# Minibinder design against a Pseudomonas sugar ABC transporter ATPase

The target was a sugar ABC transporter ATPase from Pseudomonas, possibly a single domain of it.

Target sequence: MTLRQTILAPRISSHPRVERTAVEILGWLAASGVVRAEASPCLPSRGRRGHAPGPRLTEVLRLTPGMDDPRDYADGGLEIVTERCIFTPLDGFEGRARCPACRREIGEALFEHLEVWMPAESDNFACPECDHEDDINGFDFPQPCAFSDLGFIFNHWPARAFAPAFLEEFRRRLGQPLAVVEV

Starting minibinder: MIDLKNLSPKEILLKAIRLHALIVIRGGKRLSPETKEEIEQLIEIAKEIKDDGFIDKVVEVMKKYKKKN

Structure prediction before any mutation:
Amino acid sequence: MTLRQTILAPRISSHPRVERTAVEILGWLAASGVVRAEASPCLPSRGRRGHAPGPRLTEVLRLTPGMDDPRDYADGGLEIVTERCIFTPLDGFEGRARCPACRREIGEALFEHLEVWMPAESDNFACPECDHEDDINGFDFPQPCAFSDLGFIFNHWPARAFAPAFLEEFRRRLGQPLAVVEV
Amino acid sequence: MIDLKNLSPKEILLKAIRLHALIVIRGGKRLSPETKEEIEQLIEIAKEIKDDGFIDKVVEVMKKYKKKN
Repeated sequence: MTLRQTILAPRISSHPRVERTAVEILGWLAASGVVRAEASPCLPSRGRRGHAPGPRLTEVLRLTPGMDDPRDYADGGLEIVTERCIFTPLDGFEGRARCPACRREIGEALFEHLEVWMPAESDNFACPECDHEDDINGFDFPQPCAFSDLGFIFNHWPARAFAPAFLEEFRRRLGQPLAVVEV
Repeated sequence: MIDLKNLSPKEILLKAIRLHALIVIRGGKRLSPETKEEIEQLIEIAKEIKDDGFIDKVVEVMKKYKKKN
């Protein structure tokens, strides 16, 4: 059975309050009935704990016939990443990126820069064509990506099913621009 | 099957970075057989590349997943 994941992540390399924000968002999701408060193994190969779908899931997921329903999967829950990670599509990922200042395609250089980004030697990337410099998340990705030390992995939750009001509230609580990465 | 030893050192590092992210996102038991083979190749190549930085960390994570699977 094919795993599909939706990752909600901040578009910032180093979130100002990683652990606090993870706890606060989890608490909100549990209190809202979106996930269960009790941690359970959501099939993390590294022993990572997760949170199963909660009783009020359909208040934030607008499921229609033919969509995956996370309640049908043993691993259909939330896992939280609080360490630096690259959140990109997997199947069909083209590795494209465009500079917002000069509009040139610079994906090869940007993804090569991950060798210094990943160990946290730099949060920033400078466009090789025009020297525009920003957090790596400040560049344009035609296939949505995020590069951050905070991520919320929703296993078998269809991205298109998330209610817009929920995503807006999530972004507000995250305190950073939100990326929705489909994996 | 992709033969990783035909890649440049920079290309190997980028592949290692992507495999690390895949392990974090997917978990070890949800990796394809092709991905597991690439991890095996990377571990073998890393024995000959003495990189004291990030690639050694990635290899250690991959070894842990290999032992669990």

All structures and outcomes here were predicted by computer, and none was measured in the lab.

## I25M and Y65K

The mutant with I25M and Y65K ranked far lower than the starting design and could not be placed reliably on the target. The binder's Ile25, in helix 1, had rested against target Ile7 and Phe87 and hydrogen-bonded to the backbone at the Gln5 contact. Binder Tyr65, in helix 3, had hydrogen-bonded to target Arg46. Flexible methionine may have fitted less snugly, and lysine may have repelled the arginine.

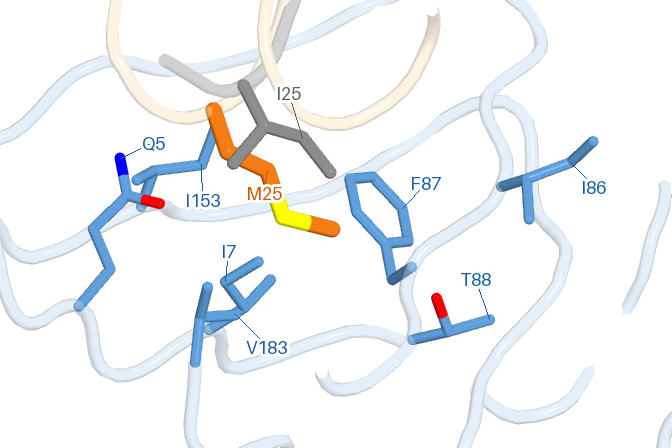
I25M near target Gln5, Ile7 and Phe87, with the old side chain gray, the new one orange and target residues blue. The close-ups each come from a single predicted structure, whose polar contacts are dashed; the description keeps to bonds found in a majority of the models.

## A21D and R26Y

Pairing A21D with R26Y put the design far below the start, with no dependable binding mode. In binder helix 1, Ala21 had grazed target Ile86, while Arg26 had lain against target Leu3 and Leu90 and hydrogen-bonded to Gln5 and the Leu3 backbone. A charge beside hydrophobic Ile86 could have been costly, as could losing arginine's hydrogen-bond donors.

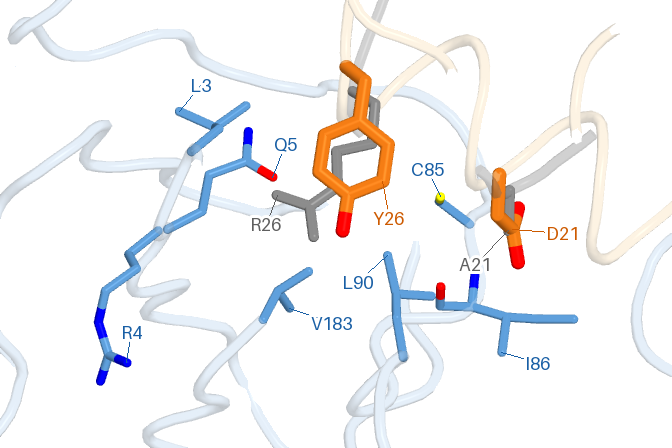
A21D and R26Y, overlaid on the earlier pose, near target Leu3, Gln5, Ile86 and Leu90.

## L14K and Y65D

L14K with Y65D also ranked far lower, and its position on the target was uncertain. Binder Leu14, in helix 1, had made no consistent target contact, so the contacts did not explain any harm there. Aspartate at binder position 65 could in principle have paired with target Arg46, but it lacked the reach and surface of the tyrosine ring.

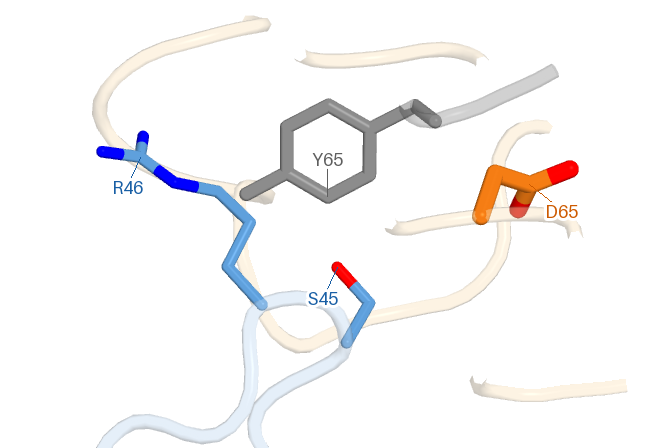
Y65D, overlaid on the earlier pose, beside target Ser45 and Arg46.

## F54Y and K68E

Two replacements in binder helix 3, F54Y and K68E, ranked far lower and left the complex poorly defined. Binder Phe54 had leaned on target Met118, and Lys68 had only brushed target Arg46. Tyrosine may have pushed a hydroxyl into a nonpolar contact, though the charge reversal at position 68 could also have contributed.

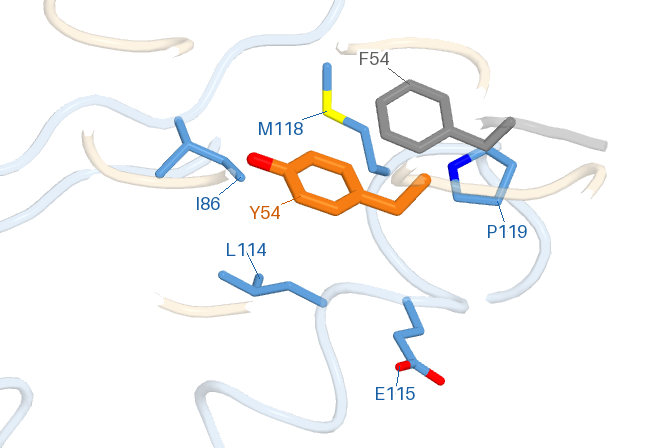
F54Y near target Ile86, Leu114, Glu115 and Met118.

## R26Y and Y65F

The R26Y and Y65F mutant fell far down the ranking, without a trustworthy placement. Phenylalanine kept a ring at binder position 65 but lacked the hydroxyl for hydrogen bonding to target Arg46. Binder Arg26, which had bonded to target Leu3 and Gln5, was replaced too, so neither change could be blamed alone. The starting design remained the running best.

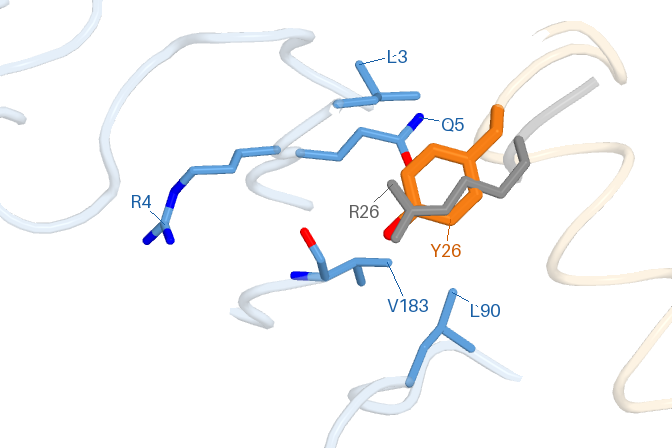
R26Y, overlaid on the earlier pose, near target Leu3, Gln5 and Leu90.

## R18K and A21G

R18K together with A21G ranked higher and became the running best. In binder helix 1, Arg18 had skimmed target Phe93, whereas Lys18 settled against Gly92. Binder Gly21 kept alanine's faint contact with target Ile86 and added one with Thr88. The smaller side chains may have let the helix reseat.

Elsewhere, binder Leu14 gained contacts with target Gly95 and Phe111, and binder Arg30 hydrogen-bonded to target Asn155. Binder Leu22 and Val24 lost their contacts with target Leu90 and Val81, respectively, and binder Ile25 lost its backbone hydrogen bond with target Gln5.

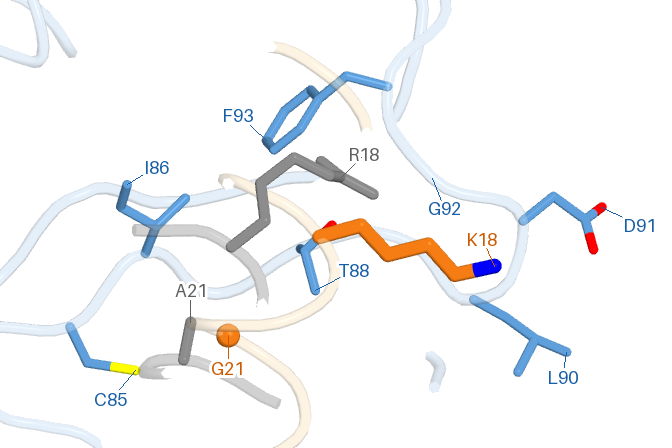
R18K and A21G near target Ile86, Thr88, Gly92 and Phe93.

## H20V and I23Y

Adding H20V and I23Y ranked far lower than the running best and gave no convincing complex. In binder helix 1, His20 had contacted target Met118, and Ile23 had just reached target Arg46. Valine may have been too short to meet the methionine, or tyrosine too bulky for its position.

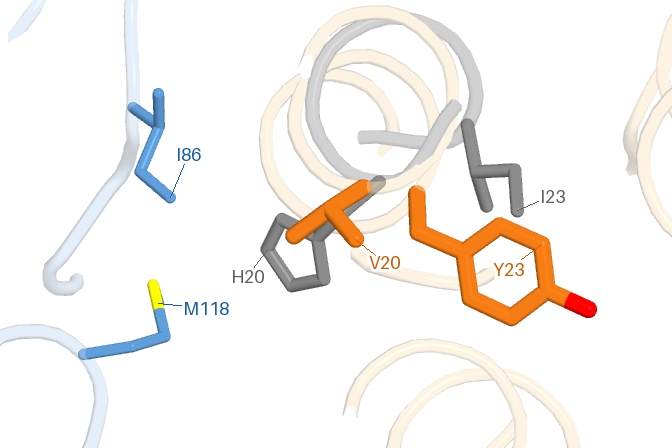
H20V and I23Y with target Ile86 and Met118.

## L22R and F54I

The combination of L22R and F54I ranked far lower, with its docking unresolved. Binder Leu22, in helix 1, had lightly contacted target Thr88 and Val183, neither a charge partner for arginine. Binder Phe54 had by then spanned target Leu114, Glu115 and Met118, a helical surface that isoleucine probably covered less well than a broad nonpolar ring.

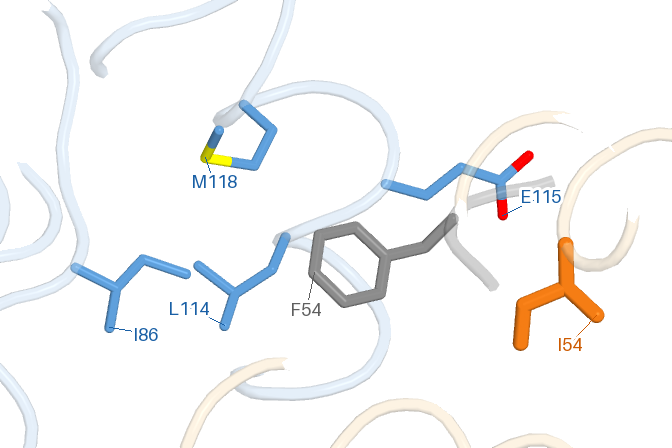
F54I, overlaid on the earlier pose, near target Leu114, Glu115 and Met118.

## V24Y and K57H

With V24Y and K57H, the design ranked far lower and had no reliable orientation. Binder Val24, in helix 1, had sat against Cys85 on a target strand, where tyrosine may have been too large. Binder Lys57, in helix 3, had hydrogen-bonded to the backbone of target Glu115, which the shorter histidine might not have reached.

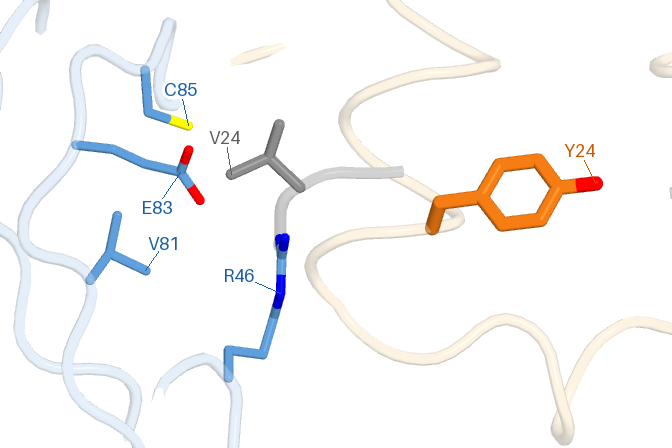
V24Y, overlaid on the earlier pose, near target Val81, Glu83 and Cys85.

## K10R and R30Y

The mutant carrying K10R and R30Y ranked higher and took over as the running best. In binder helix 1, Lys10 had hardly met target Gly95, but Arg10 hydrogen-bonded to its backbone. In a binder loop, Tyr30 made no consistent target contact, giving up Arg30's salt bridges with target Asp75 and Glu79, its hydrogen bond to Asn155 and its contact with Leu3. Those interactions were apparently dispensable here, although the contacts did not show that tyrosine itself helped.

Binder His20 gained target Cys85, and binder Ile25 gained target Val183 and recovered its bond with Gln5. Binder Leu13, Leu14 and Lys18 lost contact with target Glu112, Phe111 and Gly92, respectively.

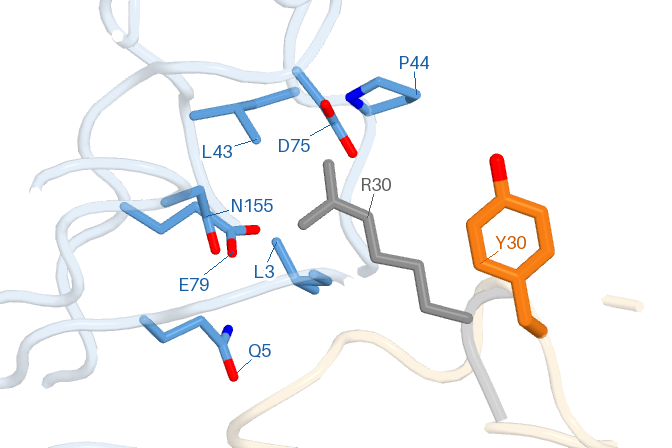
R30Y near target Leu3, Asp75, Glu79 and Asn155.

## L14I and I17V

L14I plus I17V, both in binder helix 1, ranked lower than the running best. Binder Ile14 met target Gly95 more fully than leucine had. Binder Ile17, however, had contacted target Ile86, Phe93 and Phe111, and Val17, one carbon smaller, no longer reached Phe111. Thinner packing in this hydrophobic cluster was a plausible cause.

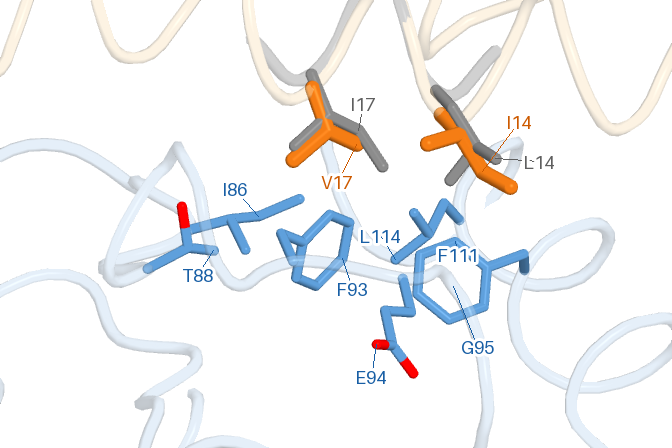
L14I and I17V near target Ile86, Phe93, Gly95 and Phe111.

## L13I and I25S

A far lower rank followed L13I and I25S, along with an undetermined binding position. Binder Leu13, in helix 1, had touched target Phe111, and isoleucine's different branching may have disturbed that fit. Binder Ile25 had nestled among target Ile7, Cys85, Phe87 and Val183, a hydrophobic patch that small, polar serine probably left underfilled.

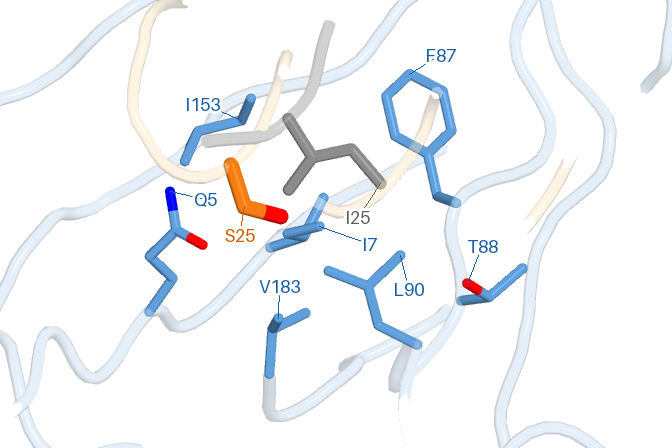
I25S, overlaid on the earlier pose, near target Ile7, Phe87 and Val183.

## I25F and Y65E

I25F and Y65E likewise ranked far lower and yielded no credible arrangement. Binder Tyr65 no longer had a consistent target contact to lose, which cast suspicion on position 25, though an effect on the binder's fold was possible. Together with the methionine and serine mutants, this suggested that the patch around target Ile7 and Phe87 needed isoleucine's shape as well as its hydrophobicity.

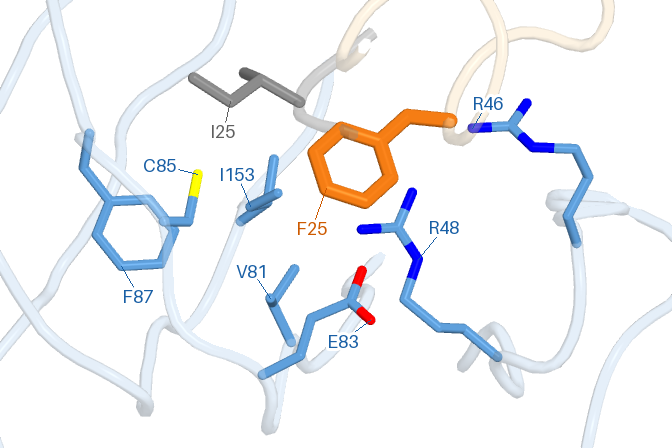
I25F, overlaid on the earlier pose, near target Val81, Cys85, Phe87 and Ile153.

## H20V and R26F

The H20V and R26F mutant ranked far lower, with no well-supported fit to the target. Binder His20 had touched target Cys85 and Met118, which valine might not have spanned. Binder Arg26 had contacted target Leu90 and hydrogen-bonded to the Leu3 backbone, a bond that phenylalanine's side chain could not make. Every mutant lacking either residue had fared badly, but always with a second replacement present.

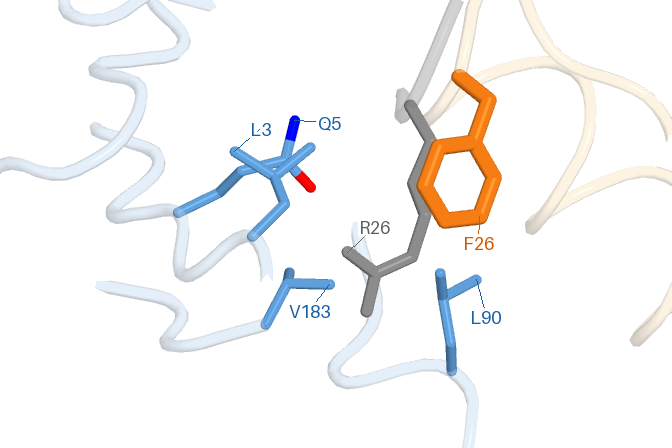
R26F, overlaid on the earlier pose, near target Leu3, Gln5 and Leu90.

## L13Y and D52N

Combining L13Y with D52N ranked higher and gave a new running best. Binder Tyr13 kept leucine's contact with target Phe111, extended to Leu114 and Glu115, and hydrogen-bonded to Glu115. In a binder loop, Asp52 had held a negative charge near that same glutamate, whereas neutral Asn52 touched it and formed a hydrogen bond. Relieved repulsion and added contacts probably both helped, but their shares could not be separated.

Binder Arg10 shifted its hydrogen bond from the backbone of target Gly95 to that of Glu94. Binder Leu14 gained target Glu94 and Phe111, while binder Ile25 lost target Cys85.

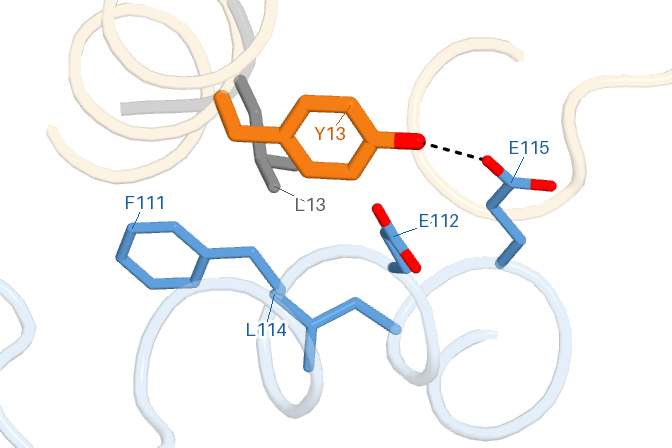
L13Y near target Phe111, Glu112, Leu114 and Glu115.

## Final design

The best design overall carried K10R, L13Y, R18K, A21G, R30Y and D52N. It ranked far higher than the start and had a confidently predicted interface.

Final sequence: MIDLKNLSPREIYLKAIKLHGLIVIRGGKYLSPETKEEIEQLIEIAKEIKDNGFIDKVVEVMKKYKKKN

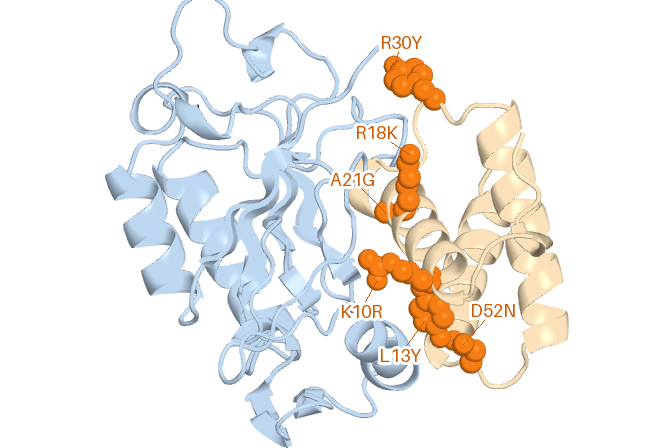
The final complex, with the target pale blue, the binder pale orange and side chains that differ from the start as orange spheres.

## What the predictions favored

Because replacements came in pairs, the preferences at individual positions were inferences. The predictions favored a close hydrophobic fit along binder helix 1: Ile17 against target Ile86, Phe93 and Phe111, compact Val24 against Val81 and Cys85, and branched Ile25 against Ile7, Phe87, Leu90 and Val183. Binder His20 and Phe54 covered target Met118, with Phe54 also reaching Ile86 and Leu114. A very small residue suited binder position 21.

Around this core, the predictions favored hydrogen-bond donors. Binder Tyr13 and Asn52 engaged target Glu115, while binder Arg10 and Arg26 bonded to the backbones of target Glu94 and Leu3. Binder Lys18 and Lys29 formed salt bridges with target Asp91 and Asp75, respectively.

The predictions argued against a negative charge near target Glu115 and, on the binder, against shortening Ile17 or His20, reshaping Ile25 or Phe54, enlarging Val24, charging position 21 or 22, and trading Arg26 for an aromatic ring. Every mutant that replaced binder Tyr65 also ranked far lower, although that residue had no clear role in the final interface.